Sequence edits to a minibinder against a fungal small secreted protein

The target is a small secreted protein from leotiomyceta, or possibly one domain of it.

Target sequence: MQFTTSILALAGVFAMTASAAPAASLNPEIIARANSKLNQYTNADCLDNQGNNVPSYHASPPARKCYNIDSTTVSFYFGLGPLSQTWAYAEAGCGGLSVNLGGNGGCQAVEANFSDRFGTIRSVMMD

Starting binder sequence: DDLFRLNYGFFRDPRDRRLLERSRDELRRMDVPEEQKEKMFLLLQNFVHNARFFDPDRAERIMRRLLRKLGLDTPELSRFFAEFVRKFRRLQ

Backbone model:
């Protein structure tokens, strides 16, 4: 143990940002956050028709790119990764009424009752 | 009541938030059914979202179609919406 003996000064940890970080300061958040996810499923609760967690479509959406929800999709999983929020839209191409699904990911049914005016989720965009 | 406070995430620009708040207050004072006020405020929020994330012309087209679909295309509410759009565009 030389933890105490080194001047640890480094009580920071090593740079794991690839770039060479520090002075001392610092430590990086080395663990990269997972990529965004948008996984679509043909049954409820983010399951396929056999009851397995196997998506029929998957993507890692970049910010502000619109993704249509396929007509066979009954539920989708969204995970934000480095992004901060997900918007759902009542029409394809991110058209129509919109609702913010927030900054927490999770499994979302396309037939969600956000209001009696919204109907079915037809597209999403993460930002 | 929930419709009057929806979608905090729509309000990235404080000027947009202030415009929406003033318009909500005007809308609350209008002599129209409460259900129509709630729907109208939802549409104003959706206009701002669409205008910022896409563009104002597209936003106006989508929201005018929704006004007709939701039965909010009365002369009074249509004028209110048109004035809101003009105020929003002046902030740009």
């Amino acid at each position: 143990m030389q933890f105490t003996t080194s001047i640890l000064a480094l009580a920071g940890v090593f740079a794991m940002t690839a770039s060479a970080a520090p002075a001392a300061s610092l430590n990086p958040e080395i663990i990269a956050r997972a990529n965004s996810k948008l996984n679509q499923y043909t049954n409820a609760d983010c399951l396929d028709n056999q009851g397995n967690n196997v998506p029929s479509y998957h993507a890692s959406p970049p910010a502000r790119k619109c993704y249509n929800i396929d007509s066979t999709t009954v539920s989708f999983y969204f995970g934000l990764g480095p992004l901060s929020q997900t918007w759902a839209y009542a029409e394809a191409g991110c058209g129509g009424l919109s609702v913010n699904l927030g900054g927490n990911g999770g499994c979302q049914a396309v037939e969600a009752n956000f209001s009696d005016r919204f109907g079915t989720i037809r597209s999403v965009m993460m930002d | 009541d929930d419709l009057f406070r929806l979608n905090y995430g729509f309000f990235r620009d404080p000027r947009d938030r202030r415009l929406l708040e003033r318009s909500r207050d005007e809308l609350r004072r209008m002599d129209v059914p409460e259900e129509q006020k709630e729907k109208m405020f939802l549409l104003l929020q959706n206009f701002v979202h669409n205008a910022r994330f896409f563009d104002p012309d597209r936003a106006e087209r989508i929201m005018r179609r929704l006004l007709r679909k939701l039965g909010l295309d009365t002369p009074e509410l249509s004028r209110f919406f048109a004035e809101f759009v003009r105020k929003f565009r002046r902030l740009q």

All structures and binding outcomes described here are computational predictions, and none comes from an assay.

Round 1 makes the edit N46L in helix 3 of the starting binder, the initial reference, and is predicted to impair binding. Binder N46 hydrogen bonds to both the backbone and the side chain of target S98. The variant cannot be placed reliably, plausibly because leucine, although similar in size, has no polar group to make these bonds.

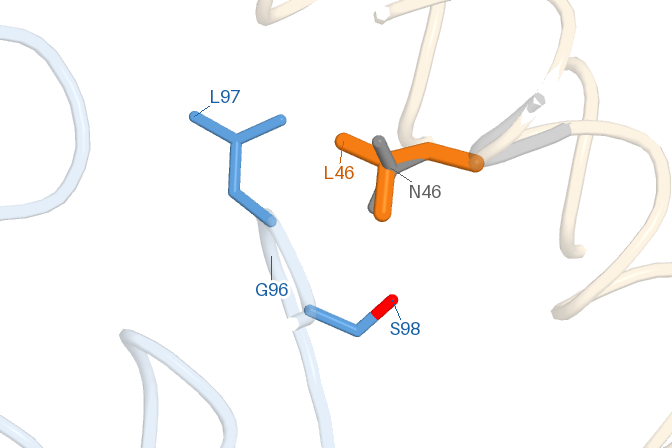
N46L overlaid on the reference pose near target G96, L97 and S98, with the old side chain gray, the new one orange and target residues blue. Dashes in these pictures mark polar contacts in a single prediction; the text goes by what most predictions agree on, which may be fewer bonds.

Round 2 combines F53N in helix 3 with R65L in helix 4, and the modelled interface deteriorates. In the reference, binder F53 rests against target R64, W87, M125 and D127, while binder R65 forms a salt bridge with target E91. The variant has no dependable pose, and losing either the broad ring or the charge could be responsible.

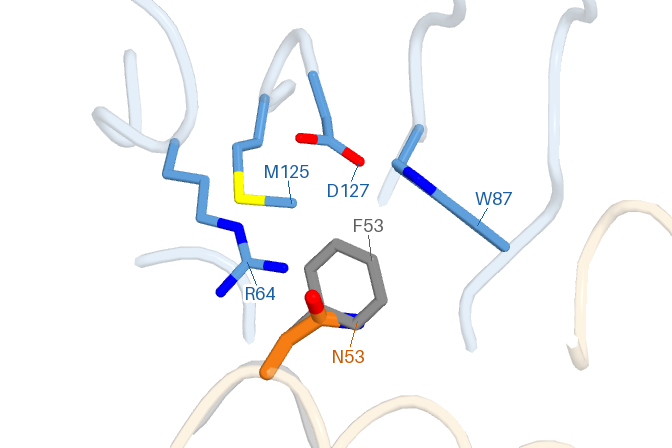
F53N overlaid on the reference pose near target R64, W87, M125 and D127.

In round 3, H49L in helix 3 is expected to reduce affinity. Binder H49 lies against target W87 and hydrogen bonds to target Y89. The new contacts are uncertain, but leucine offers neither a flat ring nor a polar nitrogen, which suggests that histidine is the better match for this aromatic patch.

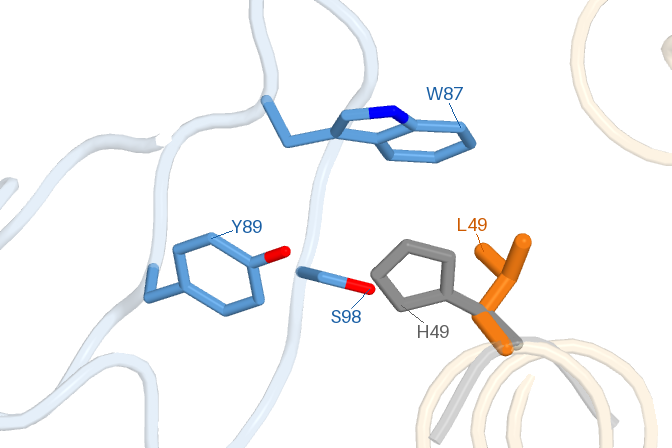
H49L overlaid on the reference pose near target W87, Y89 and S98.

Round 4 pairs L3K in helix 1 with E35R in helix 3 and leaves predicted binding essentially unchanged. Both original residues only graze target R117. Binder K3 gains a salt bridge with target D116, whereas R35 finds no lasting partner. Binder F10 now meets target N100, and binder L42 replaces L70 against target R117. These shifts bring no clear net benefit, and the reference is kept.

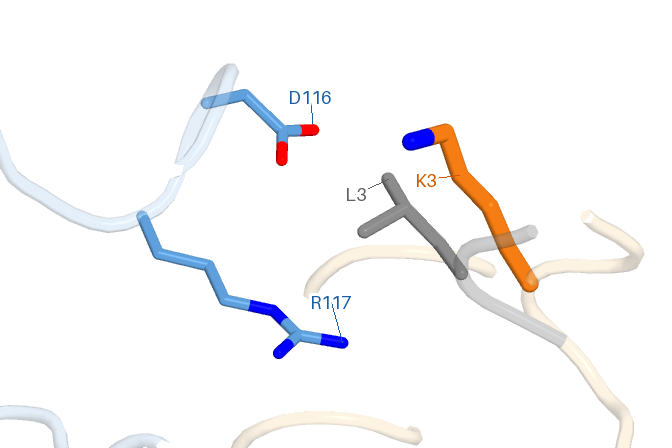
L3K beside target D116 and R117.

In round 5, N7R in helix 1 is predicted to destabilize the complex. Binder N7 makes only marginal contact with target N100, yet the variant lacks a well-defined pose. A long, charged side chain may fit poorly beside this strand, although the contacts do not establish that.

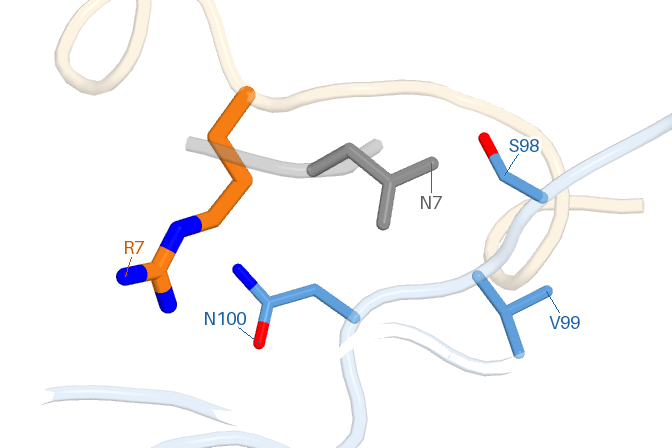
N7R beside target S98, V99 and N100.

Round 6 introduces F54Q in helix 3 and is predicted to impair binding. Binder F54 covers target C94, in a glycine-rich loop. No reliable placement emerges with glutamine, whose polar amide is probably a poor substitute for the hydrophobic ring.

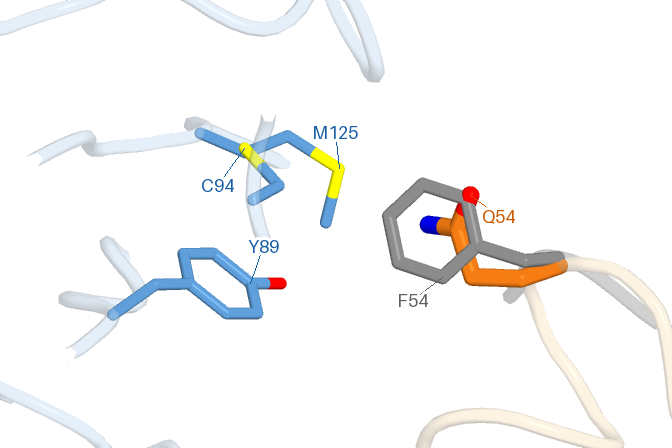
F54Q overlaid on the reference pose near target Y89, C94 and M125.

With F53P in round 7, the modelled interface deteriorates. The edit removes the ring that spans target R64, W87, M125 and D127, and the binder's position becomes uncertain. Proline also lacks a backbone amide hydrogen and may distort helix 3, so lost packing cannot be separated from damage to the fold.

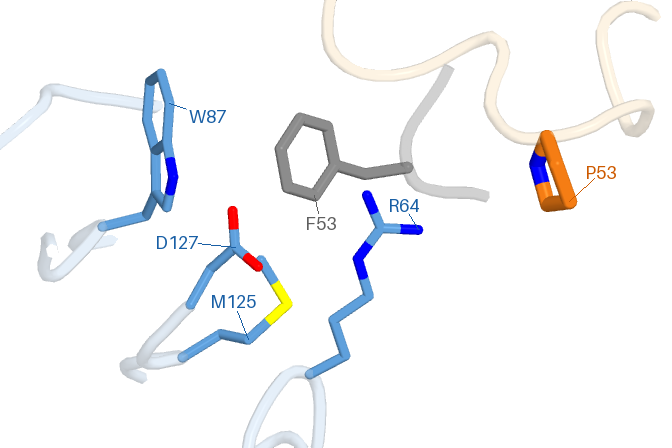
F53P overlaid on the reference pose near target R64, W87, M125 and D127.

Round 8 places E35Q and L43D in helix 3 and is expected to reduce affinity. Binder E35 and L43 only brush target R117 and L97, respectively, and the variant's contacts cannot be assigned. Aspartate is a poor helix former and would put a charge near hydrophobic L97, but neither edit is tested alone.

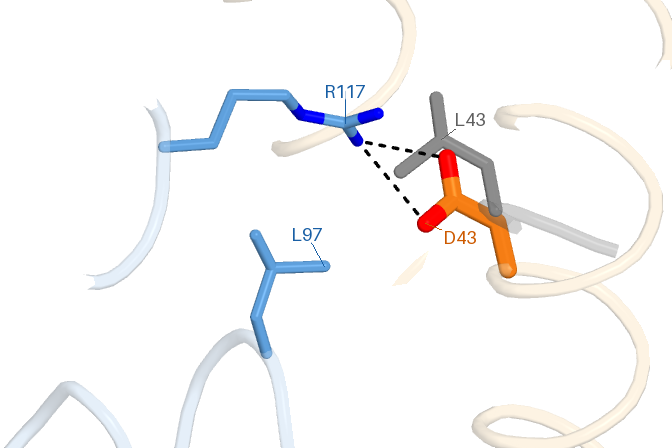
L43D beside target L97 and R117.

In round 9, the loop edit R12D is predicted to destabilize the complex. Binder R12 forms a salt bridge with target D127. Reversing the charge removes that attraction and may add repulsion, which could explain why the variant has no settled pose.

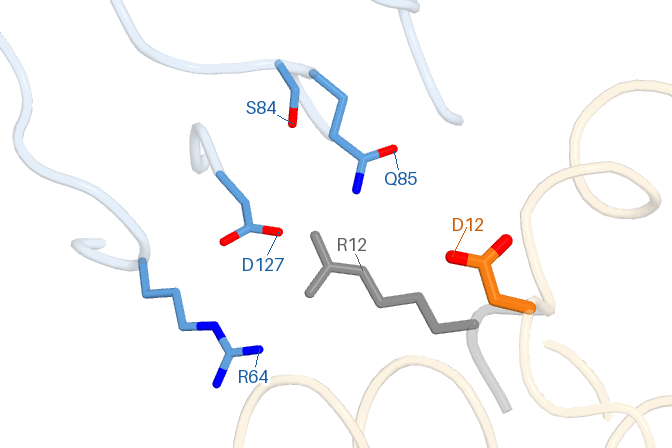
R12D beside target R64, S84, Q85 and D127.

Round 10 combines N50Y in helix 3 with R65Y and is predicted to impair binding. Binder N50 sits at the edge of contact with target C94 and G96, where tyrosine may be too bulky. Replacing binder R65 also gives up the salt bridge with target E91. The variant cannot be positioned with confidence, and either edit could be the cause.

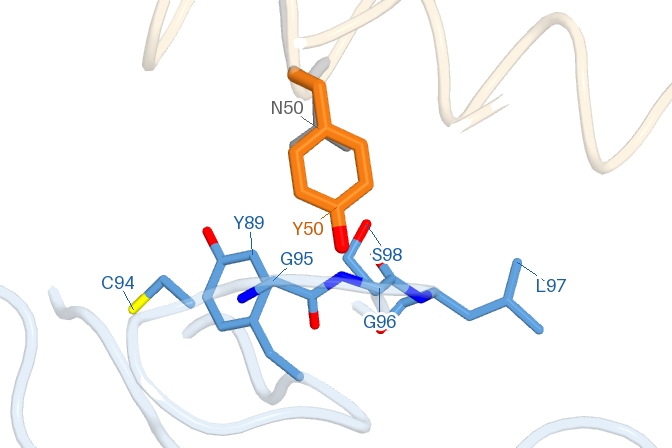
N50Y overlaid on the reference pose near target Y89 and C94 through S98.

In round 11, H49E and F53H together are expected to reduce affinity. Both original binder rings lean on target W87. Glutamate replaces one with a negative charge, and histidine makes the other smaller and more polar. Poorer packing around the tryptophan is a reasonable inference, although no trustworthy pose confirms it.

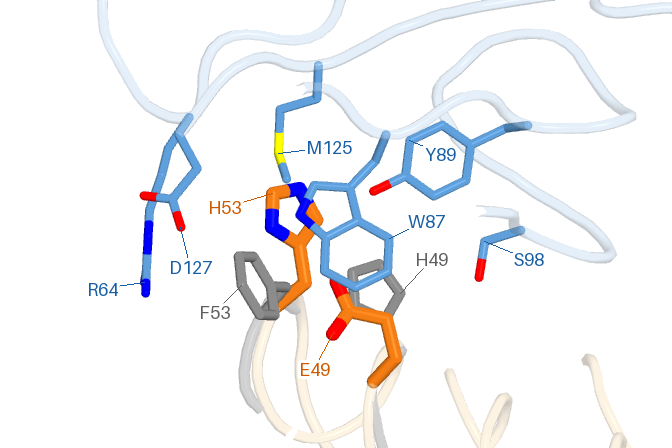
H49E and F53H overlaid on the reference pose near target R64, W87, Y89 and M125.

Round 12 makes the edit N46S, which is predicted to stabilize the complex substantially. Binder S46 keeps a hydrogen bond to the backbone of target S98, gives up the one to its side chain, and settles against target L97. In helix 1, binder L3 gains contact with target F114, and binder F10 with target Q85 and N100. The charge of binder K39 is no longer close to that of target R117, which also loses contact with binder L70. Taken with N46L, this suggests that a small polar residue lets the helices seat better while still bonding to the target strand. This variant becomes the reference.

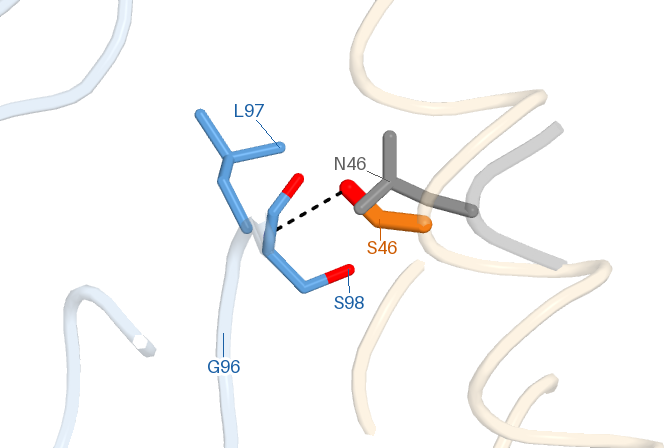
N46S beside target G96, L97 and S98.

Round 13 adds E38R and N50Q, both in helix 3, and is expected to enhance affinity. Where binder N50 only skims target C94, Q50 hydrogen bonds to target S98 and the backbone of G96, presumably because its extra methylene extends the amide's reach. Binder R38 lies along target R117 despite their like charges, whereas E38 scarcely reaches it. Binder N7 and L42 gain contact with target V99 and R117, respectively, while binder F10 and L43 leave target W87 and L97. The new hydrogen bonds are an appealing explanation, but neither edit is isolated. Both are carried into the new reference.

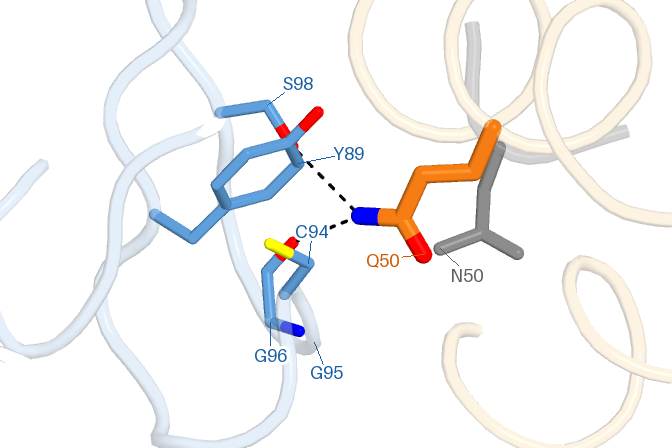
N50Q beside target Y89, C94, G95, G96 and S98.

In round 14, F53V is paired with K69R in helix 4, and the modelled interface deteriorates sharply. Binder V53 still touches target R64 and M125 but no longer reaches D127. Binder R69 turns a marginal contact with target E91 into a salt bridge, while binder D1, L3 and N7 lose their respective contacts with target R117, F114 and W87. The result fits a need for phenylalanine at position 53, though K69R may also contribute.

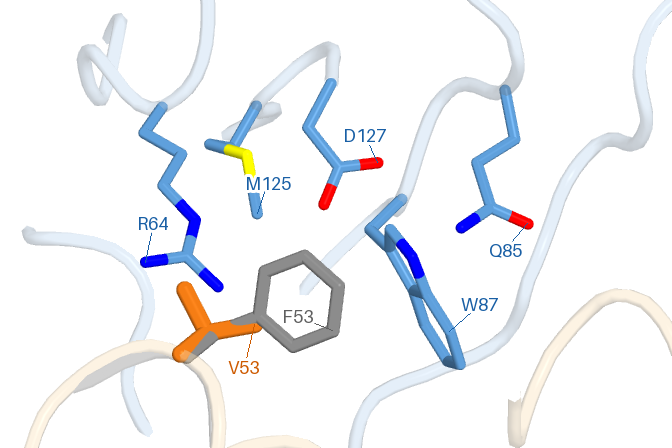
F53V beside target R64, Q85, W87, M125 and D127.

Round 15 combines E35Q with R65Y and is predicted to impair binding severely. Binder E35 has no persistent partner in the reference, whereas R65 pairs with target E91. The variant's pose is unresolved. The lost salt bridge is the likelier cause, since every variant lacking R65 fares worse, but each also carries a second edit.

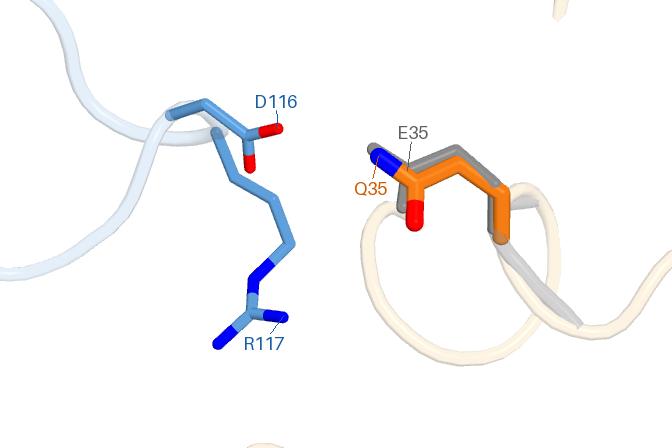
E35Q overlaid on the reference pose near target D116 and R117.

In round 16, I62L in helix 4 is expected to reduce affinity greatly. Binder I62 lightly touches target G95 and G96, and L62 grazes only G95. Farther away, binder N7, F10 and L42 lose contact with target W87, Q85 and R117, respectively. The local contacts do not explain so large an effect, though moving the side-chain branch might alter how the helices pack.

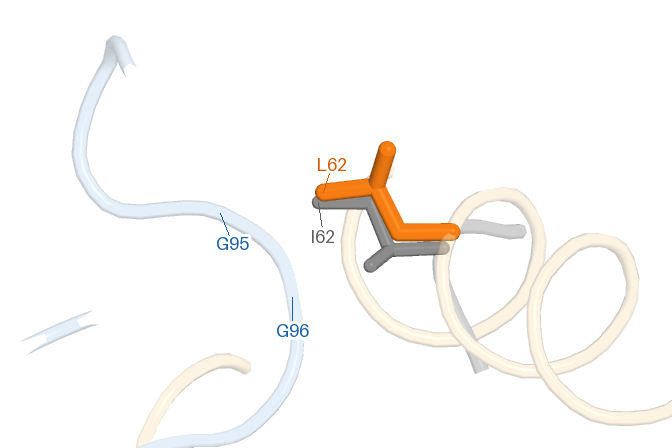
I62L beside target G95 and G96.

Round 17 joins F10A in helix 1 to L66Q in helix 4 and is predicted to destabilize the complex. Binder A10 keeps target N100 and picks up W87, but loses Q85 and G102. Binder Q66 retains leucine's contacts with target G96 and L97 and adds a hydrogen bond to E91. Elsewhere, contacts grow around target L97 and S98, while binder D1 releases target R117 and binder N7 leaves target W87 and V99. The losses around helix 1 may outweigh the gains, or glutamine may be costly to bury.

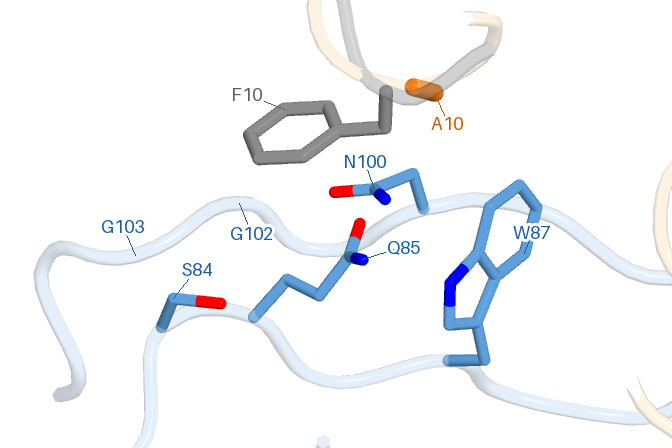
F10A beside target Q85, W87, N100 and G102.

In round 18, the loop edit V32L accompanies I62L, and the modelled interface deteriorates markedly. Binder position 32 makes no sustained target contact before or after, and L62 again only brushes target G95. Binder F53 gains a backbone hydrogen bond to target R64 and binder M63 meets target G96, but the salt bridge from binder D1 to target R117 disappears. Because I62L alone carries a large predicted penalty, it probably accounts for this outcome.

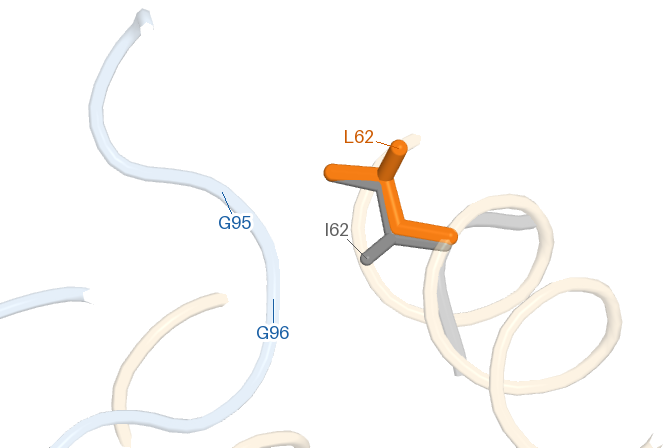
I62L in the double variant, beside target G95 and G96.

The best design overall is the round 13 reference, which carries E38R, N46S and N50Q and is predicted to bind far better than the starting binder.

Final binder sequence: DDLFRLNYGFFRDPRDRRLLERSRDELRRMDVPEEQKRKMFLLLQSFVHQARFFDPDRAERIMRRLLRKLGLDTPELSRFFAEFVRKFRRLQ

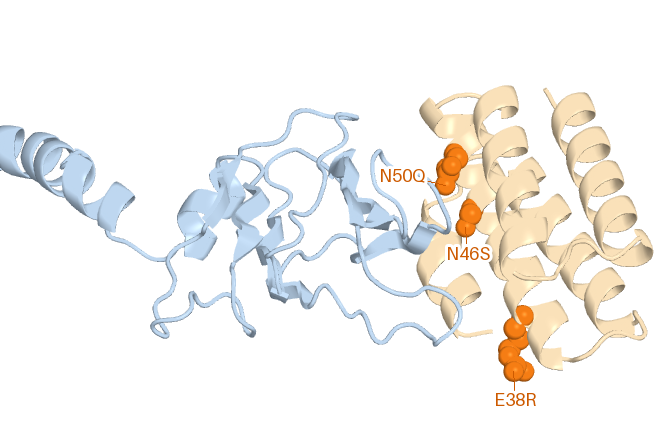
The whole final complex, with the target pale blue, the binder pale orange and side chains that differ from the start as orange spheres.

The predictions favor a binder that meets target G96 through S98 with polar side chains of suitable length. Serine at binder position 46 has the clearest support, while glutamine at 50 is supported only together with arginine at 38. Beside these, the predictions favor rings: binder H49 against target W87 and Y89, F53 across target R64, M125 and D127, and F54 over target Y89 and C94. Binder L42 and L66 give target L97 hydrophobic cover, and binder R58 bonds to the backbone of target G93 and C94. Paired edits suggest keeping binder R65 opposite target E91, and helix 1, including F10, against the target strand around N100.

The predictions disfavor leucine at binder positions 46 and 49, replacement of F53, glutamine at 54, arginine at 7 and a negative charge at 12. They also disfavor the seemingly conservative exchange of I62 for leucine. Variants that add a salt bridge at the periphery show no net predicted gain, so an extra contact is best judged by what happens to the rest of the interface.